# Fitting a minibinder to an archaeal Mrr-domain protein

The target was a type IV restriction endonuclease Mrr domain-containing protein, or possibly one domain of it, from a Candidatus Aenigmatarchaeota archaeon.

Target sequence: MIDLEKIKQRILAGEEIEEILKEIDWKEFEELVASILEQHDFSCVIHFKFKTKRFYEIDVLAAKNNIILAIDCKKWKRGRYKKTGLKYAVEAQEERVKELKKFLRVNKLLAEKLRLKGKLYFLPLIITWFEEDLLKFNKTFIVPIWKFNQFLLSISDYV

The site was largely helical, with leucines and isoleucines bordered by polar and charged side chains. The binder had 86 residues.

Starting binder: MSPEQEKYAKEFRKLAAEYRADAANVPDEKLYELAKIVAKATGLPEKTVERMVSTAIGFGKRVLTPAGTVRFTIDVLEEAIEQARQ

This is the structural model for those sequences.
Amino acid sequence: MIDLEKIKQRILAGEEIEEILKEIDWKEFEELVASILEQHDFSCVIHFKFKTKRFYEIDVLAAKNNIILAIDCKKWKRGRYKKTGLKYAVEAQEERVKELKKFLRVNKLLAEKLRLKGKLYFLPLIITWFEEDLLKFNKTFIVPIWKFNQFLLSISDYV
Amino acid sequence: MSPEQEKYAKEFRKLAAEYRADAANVPDEKLYELAKIVAKATGLPEKTVERMVSTAIGFGKRVLTPAGTVRFTIDVLEEAIEQARQ
């Protein structure tokens, strides 16, 4: 989780934003994604596993009120020709959401744990480290991590 | 701290309380105005305190809500004043 007291002290010491962000461990990308979500009052489960016709895993499952975010985290290095890989990742994530909907209809424990009430809105997401040329495919938005905060501020526009 | 510095520290506290109460609606410009007051309260160069504000806002825009960004920026400035007191 992000330690705001530590960040405050680093700012007072004169550190620049790039140095502060560099210390956030990018190898634990899912924890960074969850930390941002928690600042927006989402409840998060990292590496959520479930079974319907087979086993599925969602990198970050997040819920706030009646909005469910199913997040696939892609920490790909900068490179060319990622568009095909992103399309496959979107298709896989949308299948995970389809199966998650089935799972939640019969498993009320998860709904209770996430404090879900009313009609549910499922939003599949891909979160990347670098901004990609493809920003949306099918129903899935592809959002770079450092724009994810801004995306969440406007979340009602996408459900 | 001198009596004049304490005057500016008191001014800061009054504005900080006002801004915290309506944090989501505080524009960046008001935070930079606070930086000037904090510079006078601490004896730090104005540009040094402006850099603290800029960095806190930049961090908040990446990981916090607008209200959270304002509160965090104020917390940074408040700590600068407390550190000046020793």

Every structure and binding effect described here was inferred by computation, not observed in an experiment. Each trial made swaps in the best design so far, called the parent.

## Helix 4 and the approach to it

Trial 1, L64D+F72K, scored far below the starting design. The binder's loop residue Leu64 had touched the target's Leu4 and Gln39, while Phe72 on helix 4 had rested against the target's Leu4, Ile7, Lys8 and Ile11. The variant could not be placed reliably, plausibly because burying charges against greasy side chains is costly.

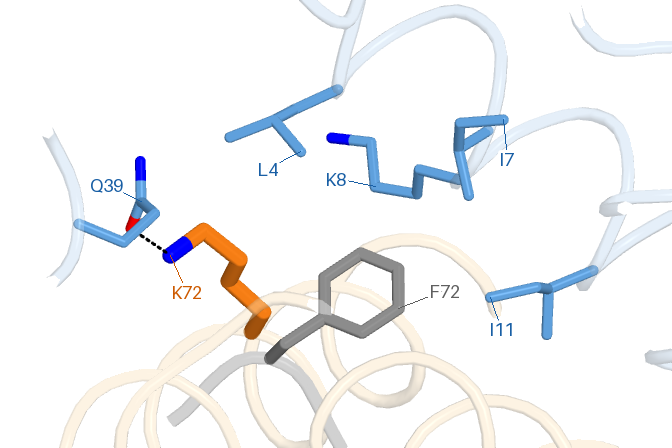
F72K beside the target's Leu4, Ile7, Lys8 and Ile11, with the old side chain gray, the new one orange and target residues blue. In every panel, a dashed line is a polar contact in that particular model; the text follows the consensus of the predictions, so the two can differ.

In trial 2, R62L+E79D was a much poorer predicted binder. Arg62 on binder helix 3 had lain against the target's Leu21 and Trp146, and Glu79 on helix 4 had formed a salt bridge with the target's Lys8. Both replacements had less reach, but without a dependable pose the cause remained uncertain.

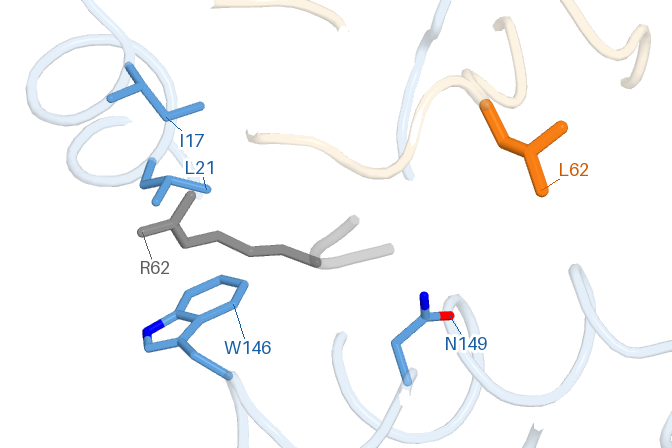
R62L, laid onto the parent's pose, near the target's Leu21 and Trp146.

## Helix 3 and neighbouring helix 2

With G58I+K61L in trial 3, the modelled interface improved. On binder helix 3, Gly58 had only grazed the target's Ile17, whereas isoleucine reached both Ile17 and Ile36. Leu61 gave up the lysine's backbone hydrogen bond with the target's Asn149 and settled against Ile36 and Gln39. The added hydrocarbon probably suited this oily surface, though neither swap was tested alone.

The pose also shifted. The binder's Arg62 left the target's Leu21 and Trp146, while Asp28 and Tyr32 on binder helix 2 gained hydrogen bonds to the target's Asn149. This design became the parent.

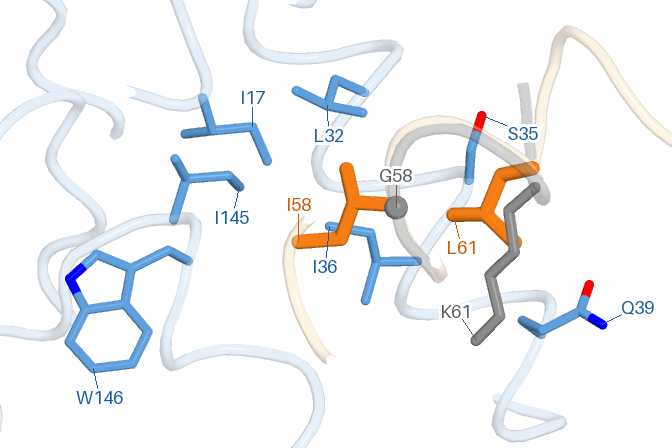
G58I+K61L near the target's Ile17, Ile36 and Gln39, with the old binder laid onto the new pose.

Trial 4, Y32K+Q83W, badly underperformed the new parent in silico. The binder's Tyr32 had combined its hydrogen bond with packing against the target's Gln150 and Leu153, and Gln83 on helix 4 had hydrogen-bonded to the target's Gln9. Flexible lysine and bulky tryptophan seemed unlikely substitutes for these roles, and no trustworthy pose emerged.

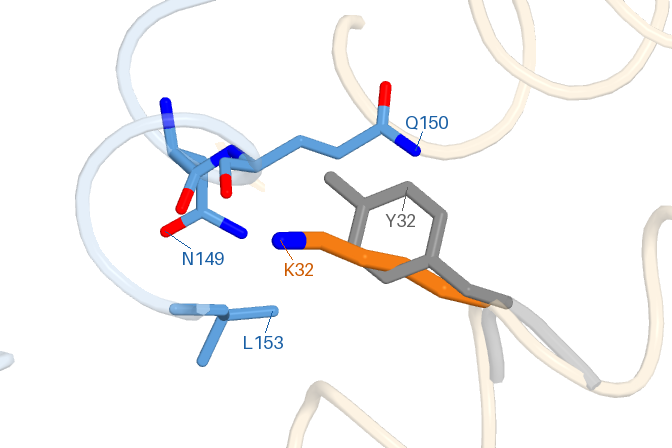
Y32K, laid onto the parent's pose, beside the target's Asn149, Gln150 and Leu153.

The modelled interaction got much weaker with Y32R+F59Y in trial 5. The binder's Arg32 moved to the target's Trp146, close to the like-charged Lys147, and both helix 2 hydrogen bonds to the target's Asn149 disappeared. On helix 3, Phe59 had nestled among the target's Ile2, Leu4, Ile7 and Ile20. Tyrosine traded Leu4 for Ile24 and brought a hydroxyl into nonpolar surroundings, so either swap could have hurt.

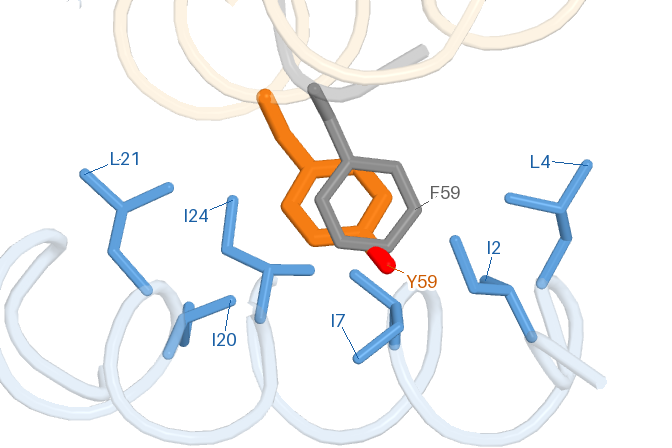
F59Y among the target's Ile2, Leu4, Ile7, Ile20 and Ile24.

Trial 6 tried E29W+I58V, which scored below the parent. Glu29 on binder helix 2 had leaned on the target's Leu153, but the larger tryptophan hardly reached it, and the binder's Asp28 lost contact there too. Val58 kept the target's Ile17 and exchanged Ile36 for Leu21 and Leu32. Looser contact around Leu153 may have contributed.

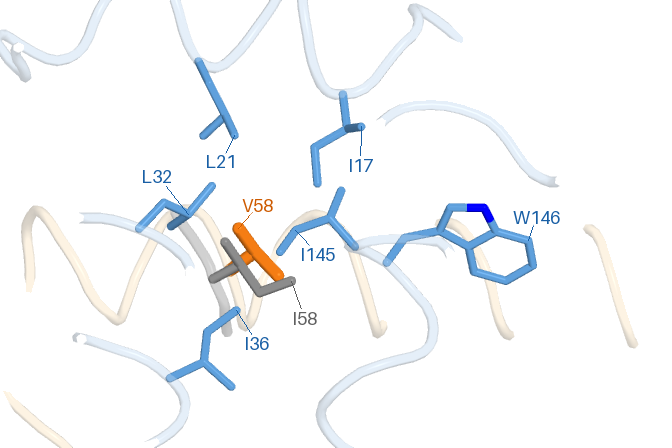
I58V near the target's Ile17, Leu21, Leu32 and Ile36.

## Along helix 3 and into the loop

T55A+L64F made a poorer predicted binder in trial 7. Thr55 on binder helix 3 had touched the target's Ile11, Ile17 and Ile20, and the smaller alanine fell short of Ile20. Phe64 met the target's Leu4 as leucine had, but the binder's Phe72 lost Leu4 and its Val63 lost the target's Ile2. The bigger ring may have displaced its neighbours.

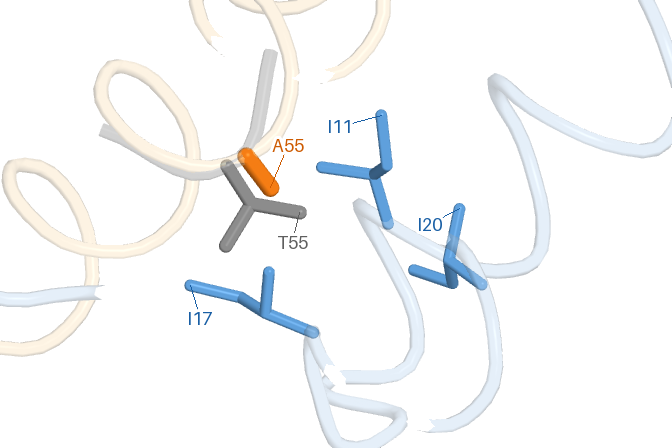
T55A beside the target's Ile11, Ile17 and Ile20.

In trial 8, Y32F+I58V, the modelled interface deteriorated sharply. Without a hydroxyl, the binder's Phe32 could not hydrogen-bond to the target's Asn149 and lay against Trp146 instead. The binder's Asp28 also let go of Asn149, while Val58 left the target's Ile36 for Leu21 and Trp146. The ring alone appeared insufficient at position 32, although the valine confounded that reading.

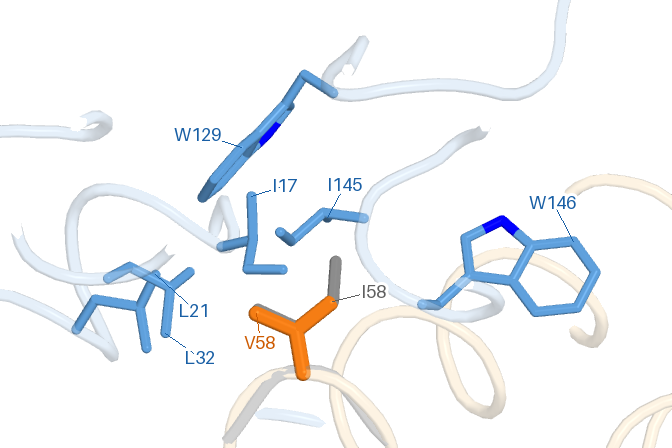
I58V near the target's Ile17, Leu21 and Trp146, with the old binder laid onto the new pose.

Trial 9, E50K+I58V, also scored far below the parent. Position 50 on binder helix 3 merely brushed the target's Gln150 with either charge, and Val58 retained the target's Ile17 and Ile36. The binder's Asp28 slipped off the target's Leu153, but the contacts did not explain so large a drop.

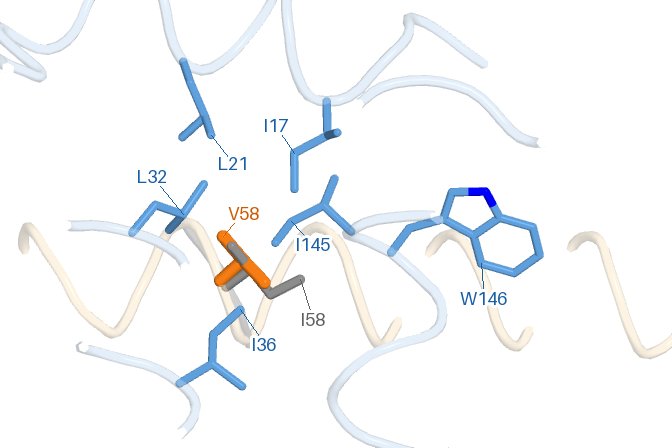
I58V with the target's Ile17, Ile36 and surrounding residues.

The modelled interaction weakened with I57T+R62F in trial 10. Binder position 57 stayed at the fringe of the target's Asn149. Arg62 had touched the target's Ile24 and Trp26 and hydrogen-bonded to the backbone of Asp25. Phenylalanine met Ile24 and Leu32 but had no side-chain donor for that bond. The binder's Tyr32 also lost its bond to Asn149, so reduced polar anchoring was a possible cause.

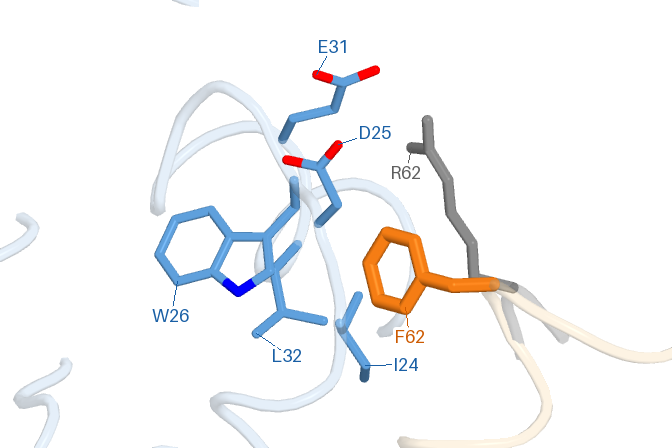
R62F near the target's Ile24, Asp25, Trp26 and Leu32.

## The polar edges of the site

Trial 11, R51E+S54N, outperformed the parent in silico. On binder helix 3, Glu51 forfeited the arginine's salt bridge with the target's Glu16 but stayed against Trp146. Asn54 kept the serine's hydrogen bond to the Trp146 backbone, and its longer amide side chain added packing and a hydrogen bond with the target's Gln150.

The binder's Glu50 now bonded to Gln150 too, and Ile58 moved from the target's Ile36 to Leu32 and Trp146. The richer polar network plausibly outweighed the lost salt bridge. Both swaps were carried forward in the new parent.

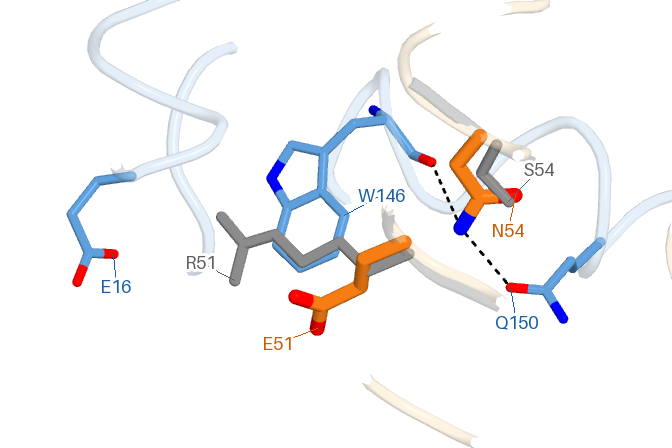
R51E+S54N beside the target's Glu16, Trp146 and Gln150.

In trial 12, E51R+E79R scored below this parent. The binder's restored Arg51 paired with the target's Glu131, while Glu50 lost its bond to the target's Gln150. The binder's Glu79 had sat near the target's like-charged Glu5, but had bridged to Lys8 and hydrogen-bonded to Gln9. Arginine reversed the arrangement, attracting Glu5, facing Lys8 and losing Gln9. The new salt bridges apparently did not compensate.

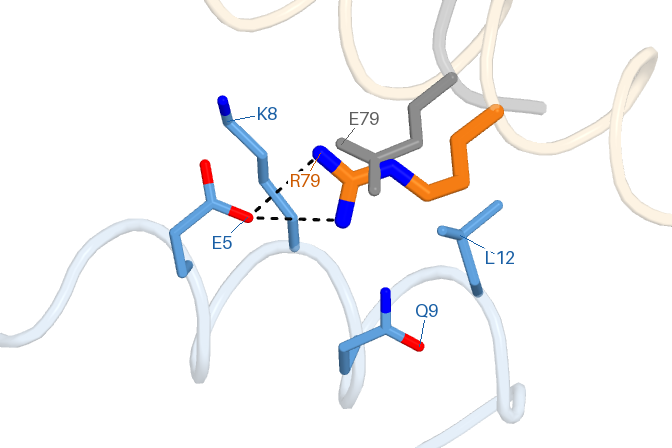
E79R among the target's Glu5, Lys8, Gln9 and Leu12.

The modelled interface deteriorated with L61I+E79M in trial 13. The binder's Ile61 kept the target's Ile36 and Gln39 and added Ser35. Met79 lay against the target's Lys8 and Leu12 but made neither the salt bridge nor the hydrogen bond. The binder's Asn54 also lost its bond to the target's Trp146 backbone, suggesting that extra nonpolar contact was a poor trade for these polar links.

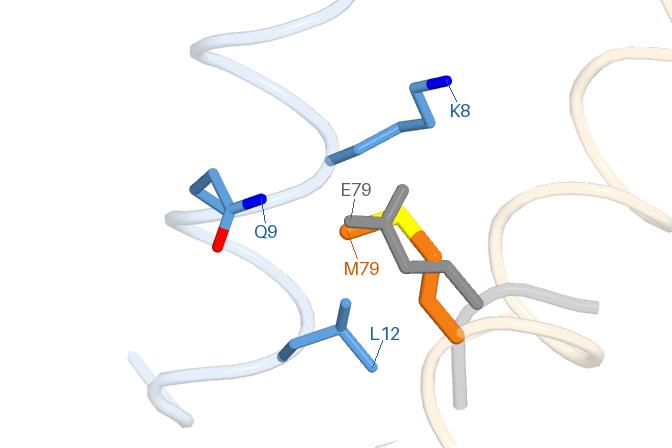
E79M beside the target's Lys8, Gln9 and Leu12.

R62E+D75R, in trial 14, was a far poorer predicted binder. In this parent, Arg62 had formed a salt bridge with the target's Glu28, which glutamate could not do, though it still touched Ile24. On binder helix 4, Asp75 had scarcely met the target's Lys8, and arginine placed a positive charge close to it. Both reversals probably worsened the electrostatic match.

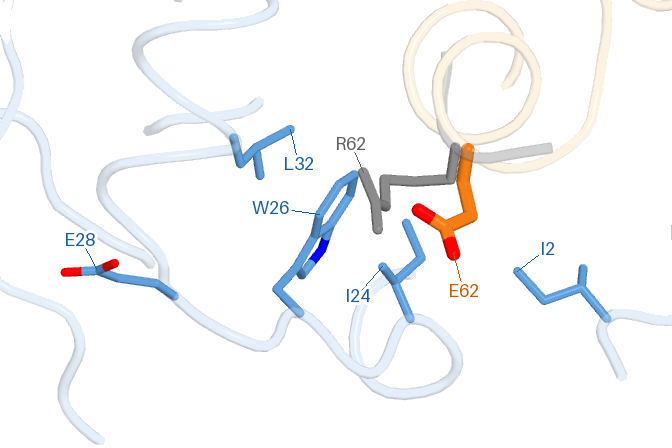
R62E near the target's Ile24, Trp26 and Glu28.

## The core beneath helix 3

Trial 15, I57M+F59Y, underperformed by a wide margin in silico. Binder position 57 remained peripheral. Tyr59 kept the target's Ile7 and Ile24 and gained Leu4, but lost the phenylalanine's contacts with Ile2, Ile20, Leu21 and Glu23. The binder's Tyr32 and Asn54 lost their hydrogen bonds to the target's Asn149 and Gln150, respectively. As in trial 5, the added hydroxyl may have fitted poorly in this greasy pocket.

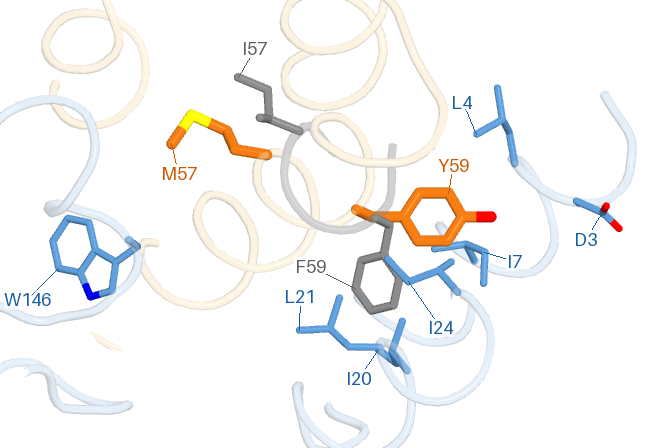
I57M+F59Y with the target's Leu4, Ile7, Ile20, Ile24 and Trp146.

## The whole interface

The best design came from trial 11 and carried R51E+S54N+G58I+K61L. It scored far above the start, and its interface was predicted with confidence.

Final binder: MSPEQEKYAKEFRKLAAEYRADAANVPDEKLYELAKIVAKATGLPEKTVEEMVNTAIIFGLRVLTPAGTVRFTIDVLEEAIEQARQ

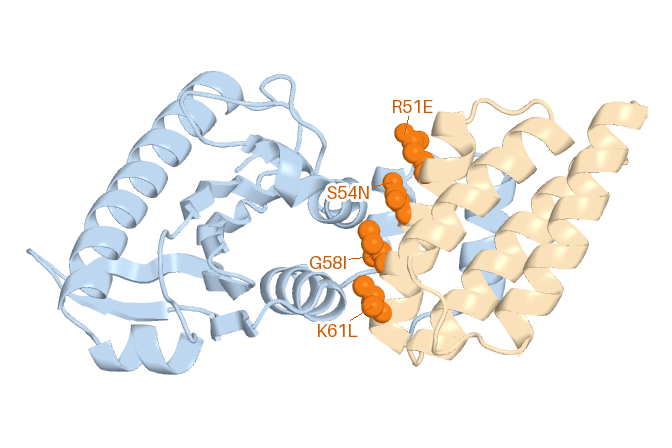
The final complex, with the target pale blue, the binder pale orange and side chains that differ from the start as orange spheres.

Because swaps came in pairs, individual preferences remain inferences. The predictions favored a hydrophobic core on the binder: Phe59 among the target's Ile2, Ile7, Ile20 and Ile24, Ile58 against Leu21, Leu32 and Trp146, and Leu61 against Ile36. The binder's Thr55, Leu64 and Phe72 extended this surface over the target's Ile11, Ile17 and Leu4.

Around that core, they favored matched polar partners: the binder's Asp28 and Tyr32 for the target's Asn149, Glu50 and Asn54 for Gln150, Arg62 for Glu28, and Glu79 for Lys8 and Gln9. The changes to avoid, by these predictions, were charges at binder positions 64 and 72, a hydroxyl at 59, smaller side chains at 55 and 58, and replacement of Tyr32, Arg62 or Glu79.